# Shaping a minibinder against archaeal Ribonuclease Y

The starting design is a helical minibinder of 91 residues that rests three helices and a short loop against Ribonuclease Y from Archaea. All structures and binding effects here are inferred by computation, not observed.

Target sequence: MLSEEFFEKLKQSILPHFEETGGHEIEHTERVYRLCLTIAKTEKIDLDIIRAAALLHDIARKKQEEMNNTICHADEGAKMARELLTEVEFPKEKIDEVSYAIKVHRYSTKIKPDTKEAQILQDADRLDSLGATIIARCFAFNGKRNIRTYDPLIPPNKDHKDKQTTAVNFFYEKILKLKPETFNTKKGIEIAKLRYDFVQEFLERFIKEWKGEE

Starting design: QSLAELLAMQPEDVDDPEYRQLVRALLEVLKSGKASPEVQEQIREAIAFFNEGFEIDSALSDGPDMEEYRIAAAEAAQEALRAYFRERGLQ

Predicted structure:
Amino acid sequence: MLSEEFFEKLKQSILPHFEETGGHEIEHTERVYRLCLTIAKTEKIDLDIIRAAALLHDIARKKQEEMNNTICHADEGAKMARELLTEVEFPKEKIDEVSYAIKVHRYSTKIKPDTKEAQILQDADRLDSLGATIIARCFAFNGKRNIRTYDPLIPPNKDHKDKQTTAVNFFYEKILKLKPETFNTKKGIEIAKLRYDFVQEFLERFIKEWKGEE
Amino acid sequence: QSLAELLAMQPEDVDDPEYRQLVRALLEVLKSGKASPEVQEQIREAIAFFNEGFEIDSALSDGPDMEEYRIAAAEAAQEALRAYFRERGLQ
Repeated sequence: MLSEEFFEKLKQSILPHFEETGGHEIEHTERVYRLCLTIAKTEKIDLDIIRAAALLHDIARKKQEEMNNTICHADEGAKMARELLTEVEFPKEKIDEVSYAIKVHRYSTKIKPDTKEAQILQDADRLDSLGATIIARCFAFNGKRNIRTYDPLIPPNKDHKDKQTTAVNFFYEKILKLKPETFNTKKGIEIAKLRYDFVQEFLERFIKEWKGEE
Repeated sequence: QSLAELLAMQPEDVDDPEYRQLVRALLEVLKSGKASPEVQEQIREAIAFFNEGFEIDSALSDGPDMEEYRIAAAEAAQEALRAYFRERGLQ
């Protein structure tokens, strides 16, 4: 099992890939890393594989943007991770599994991950879109886009083409579609349910306060 | 896959590689300058829709279920490319 110092050096080496993001993508990576370790406590897995995969899973996002989103950061990230792990003398016999976990980590590709490590990474990545931090990040995201906070006369859209929706409607249209039962691991489902329920509780209180009822 | 095959696919069957291939084709059409102003605007709207999905994905991590969004964006890209071919291929 590789040392904490190895993974700290690995994290430092990837920081250039997150330049011009304001640090938000590296913070996401750090939360996913901690979530992976939390889920891994209940699983029999290789900690070197999951730690490397978590740290490296988003390293190609800057390149994806530079190429007008015509490449997939999961596909390119898997390639970049293989090269970087070879360069830092990561155990050769584990590199394929790290690369695979990164390649399939996007839930939107609809590929069910075949390894426990890849399942944990996908769960942890998706968990970052639930709970308390997503509440703050969604309002910040929508506020930057000049999206209104809430309007009870504008119901959530069933068609995602309408750009005039509200920040509150964004939660119903996208965040609350992250159903806990769609997660891969028992621990992932458990955490997803807690985080999902908290978002629902927040929205219910928000709307009641908007109406002056609490 | 050829562009004809991509345009024949149902939008819900357009996977990530096919979708990016459609967007690359639309970018090449804009670069060529050969589309009418109306078709150029339709193409820009389809590309903007594609890029909005990336902004959401980047800002909120690849967690939200974007399937309905992806299907709608794929359909818009197909429609824009068809519009270009019709104005060029039917003349």

The binder's helix 3 sets I56, A59 and L60 against a largely hydrophobic patch around target I134, F141 and F170. Helix 2 meets target residues 69–72 and R106, while helix 4 reaches target K110, H160 and K161. Substitutions always refer to the binder.

## The hydrophobic patch and its outskirts

Does the patch favor a larger side chain, as in L60F? Computed binding stays about level, and leucine remains. The ring keeps leucine's contacts and adds target C138 and F141, but extra contact brings no clear benefit.

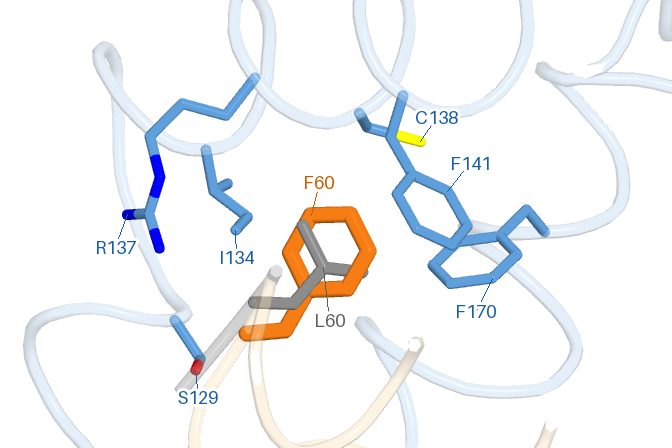
L60F, with the old side chain gray, the new one orange, and target residues including I134, C138 and F141 blue. These views use one predicted model apiece and draw its polar contacts as dashes; the discussion ignores those that don't recur across predictions.

What happens when E75D shortens an acid on helix 4? The mutant is predicted to bind worse. Either acid only grazes target K161, so local contacts explain little. The binder shifts, however, and its D16 loses a salt bridge to target R106.

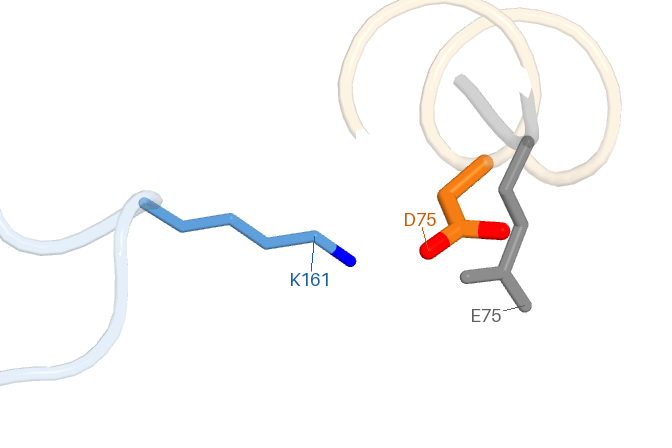
E75D beside target K161.

Can an acid replace an aromatic ring in F54D? Predicted affinity decreases sharply. Phenylalanine lies against target Q64 and N69, a surface that a short, charged group may cover poorly. The mutant cannot be placed reliably, so its contacts are unknown.

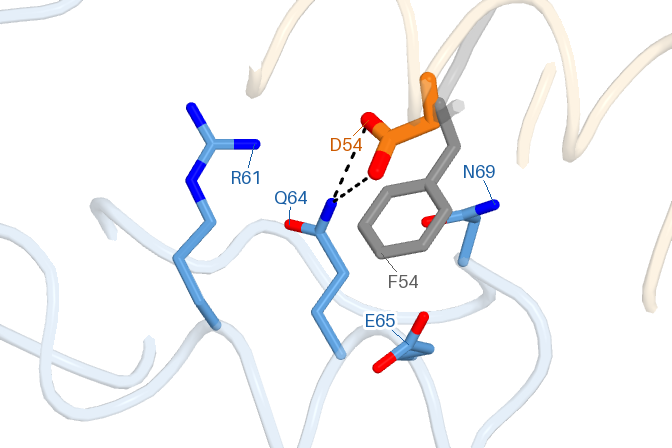
F54D with target R61, Q64, E65 and N69.

How does the polar substitution L60Q fare? It underperforms in silico. The backbone hydrogen bond to target S129 survives, but packing against target R137 and F170 disappears. An amide probably suits this greasy patch less than leucine or phenylalanine does.

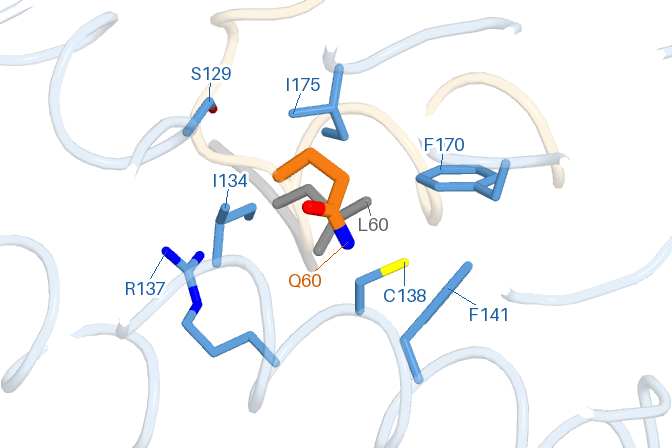
L60Q among target S129, I134, R137 and F170.

## The loop and the region around target R106

What does removing a loop side chain with S61G do? Computed binding goes up greatly, making this the best design so far. Serine's contact with target H28 gives way to a backbone hydrogen bond to target K174. Nearby, binder A59 gains a hydrogen bond to target R137, and binder D62 trades its salt bridge with target R106 for a bond to the backbone of target Y107. Glycine's wider range of backbone angles may let the loop settle differently.

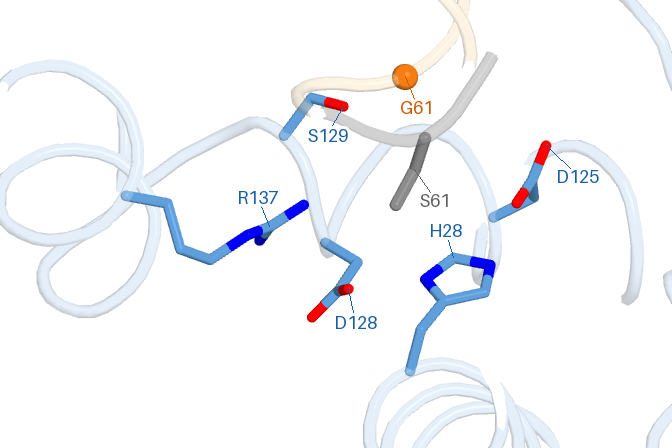
S61G near target H28, D125, S129 and R137.

With G61 in place, what follows from R20E/D62G? This mutant is expected to be a weaker binder. Glutamate lacks arginine's hydrogen bonds to the backbone of target N69 and I71, glycine lacks aspartate's bonds to target Y107 and S108, and the binder moves. Either substitution could be responsible.

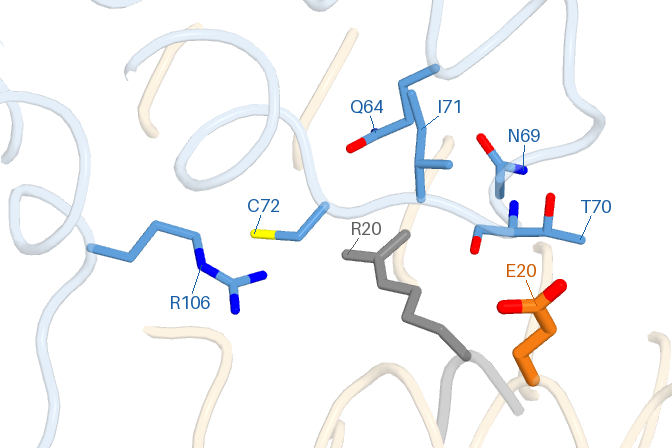
R20E with target N69, T70, I71, C72 and R106.

What if F54A/D57E trims one side chain and lengthens another? The pair outperforms the best design so far in silico and is carried forward. Alanine still touches target N69, so that contact needs no ring. The longer acid moves its salt bridge from target R61 to R106. Neither substitution is tested alone, so the credit cannot be divided.

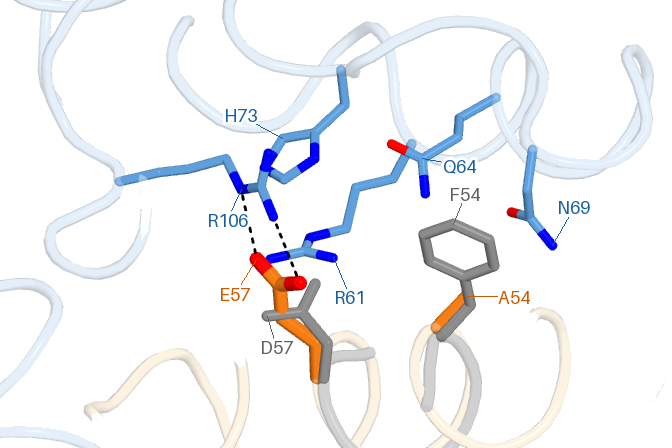
F54A/D57E with target R61, N69 and R106.

How does this design respond when E55S/D62Q neutralizes two acids? It is predicted to bind far worse. Binder position 55 only brushes target F141 either way, whereas position 62 loses its hydrogen bonds to target Y107 and S108. That casts suspicion on D62Q, though the pair cannot prove it.

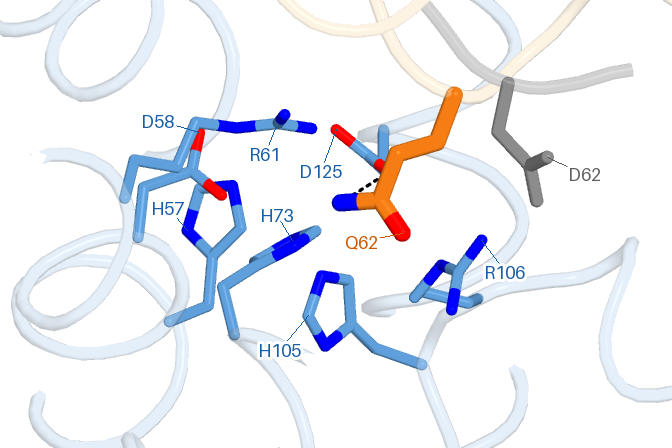
D62Q near target R61, R106 and D125.

Can an amide of similar size stand in for the acid in D16N? Computed binding goes down steeply. The salt bridge to target R106 vanishes, and binder R20 loses its hydrogen bonds to target N69 and I71. The charge seems to help hold helix 2 in place.

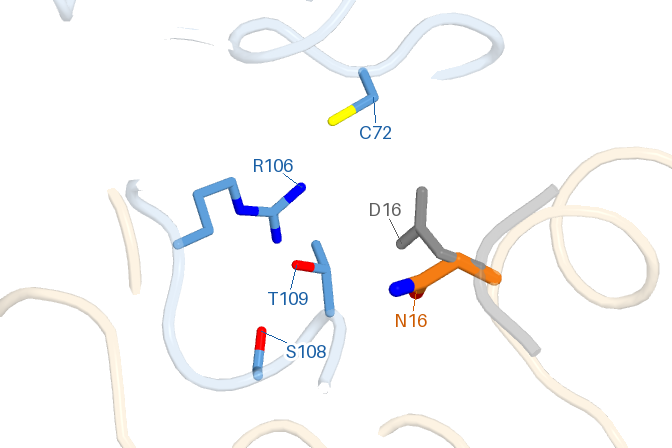
D16N with target C72, R106, S108 and T109.

And the opposite exchange on helix 3, N51D? Predicted affinity hardly moves, and asparagine stays. Both side chains hydrogen-bond to target N69, which suggests that charge matters little here.

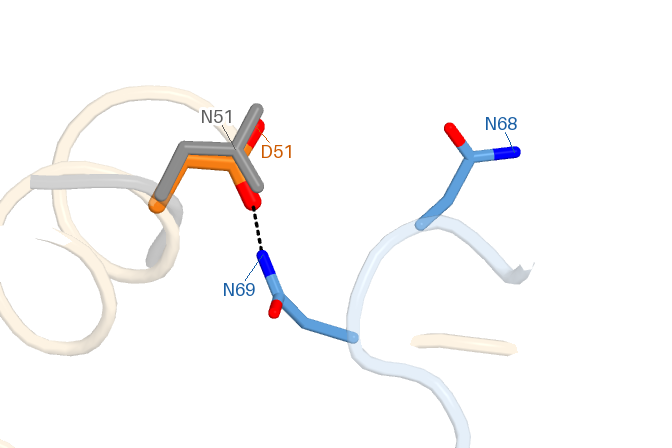
N51D beside target N68 and N69.

Does the loop welcome a hydrophobic side chain through G63L? The mutant is expected to be a much weaker binder. Glycine makes little contact, while leucine reaches target F170 and I175, but binder D16, F49 and I56 lose packing elsewhere. Bulk or reduced flexibility may disturb the wider fit.

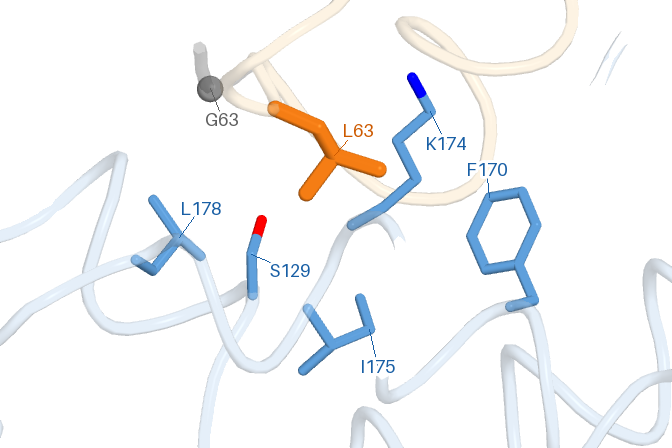
G63L among target F170, K174, I175 and L178.

What does D62Q do on its own? It underperforms badly in silico, so it needs no help from E55S to do harm. Aspartate's hydrogen bonds to target Y107 and S108 disappear again, as does the bond from binder G61 to target K174. The longer, neutral glutamine apparently cannot hold the loop in the same arrangement.

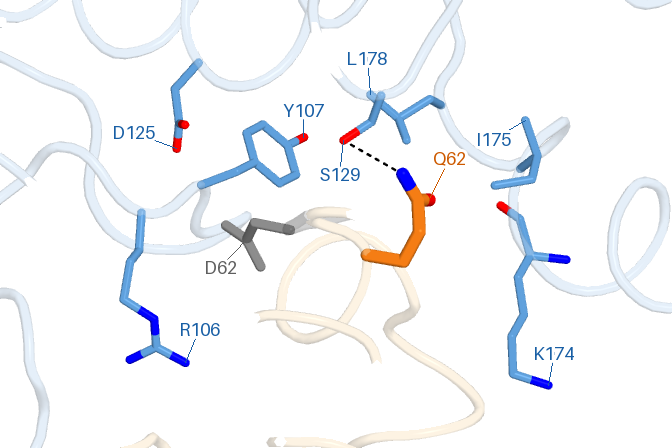
D62Q with target R106, Y107, S129 and K174.

## The rims near target N69 and H160

What comes of shrinking a ring to a small branched group with F50V? Predicted affinity increases, and the substitution is kept. Phenylalanine has no consistent target partner at this stage, and valine merely skims target N69. Binder V23 gains contact with target T70, but the contacts do not clearly explain the gain.

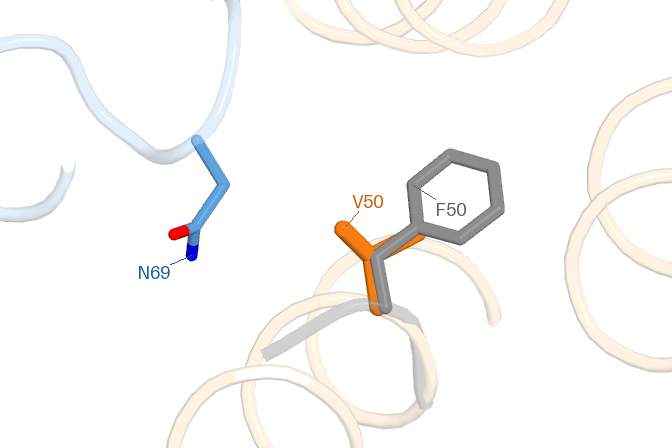
F50V beside target N69.

Does F49I/E68D alter the outcome? Computed binding is essentially unchanged, and the pair is not adopted. Isoleucine gives up packing against target H160 and K161. Aspartate touches target H160 but lacks glutamate's hydrogen bond to it and salt bridge to target K177. A new salt bridge from binder E57 to target R61 may compensate.

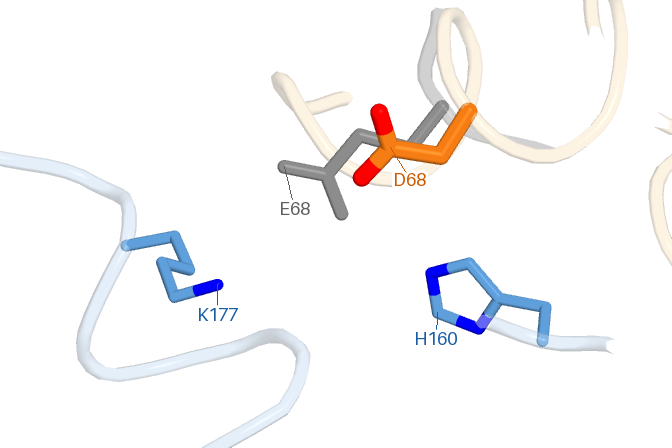
E68D with target H160 and K177.

How about a proline in helix 4, E68P? The mutant is predicted to bind worse. Like aspartate, proline touches target H160 without glutamate's polar bonds. Since the aspartate-containing mutant tolerates that loss, proline's tendency to distort helices is the likelier cause.

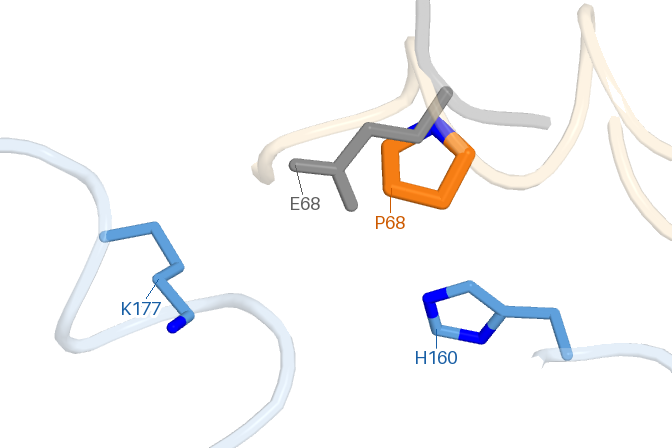
E68P with target H160 and K177.

Is there a difference when F49L replaces the ring with leucine? The mutant performs about the same in silico, so phenylalanine stays. Contact with target H160 and K161 fades, suggesting that this packing contributes little.

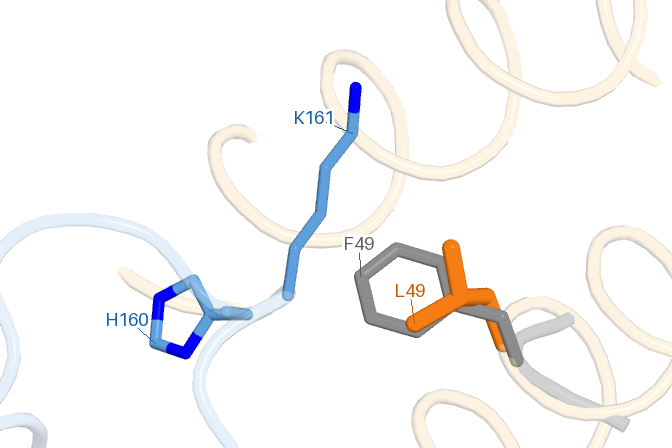
F49L beside target H160 and K161.

## The interface as a whole

The best design overall carries F50V/F54A/D57E/S61G and is predicted to bind far better than the start, with a confidently modelled interface.

Its sequence: QSLAELLAMQPEDVDDPEYRQLVRALLEVLKSGKASPEVQEQIREAIAFVNEGAEIESALGDGPDMEEYRIAAAEAAQEALRAYFRERGLQ

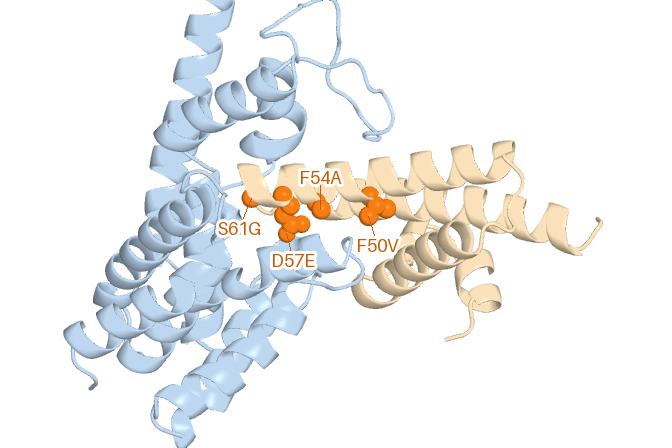
The final complex, with the target pale blue, the binder pale orange and the side chains that differ from the start as orange spheres.

The predictions favor a hydrophobic center, with binder I56, A59 and L60 covering the patch around target I134, F141 and F170. Binder position 60 accepts leucine or phenylalanine more readily than polar glutamine. The adjoining loop does best with glycines at 61 and 63 flanking D62, whose short acid bonds to target Y107 and S108.

Around that center, the favored design sets the acids D16 and E57 against target R106, and its R20 bonds to the backbone of target N69 and I71, although only D16 is tested alone. Small nonpolar residues suit binder position 50 and, alongside E57, position 54. Positions 49 and 51 tolerate conservative changes.

The predictions argue against neutralizing binder D16 or D62, adding bulk at 63, placing aspartate at 54 or 75, and putting proline at 68.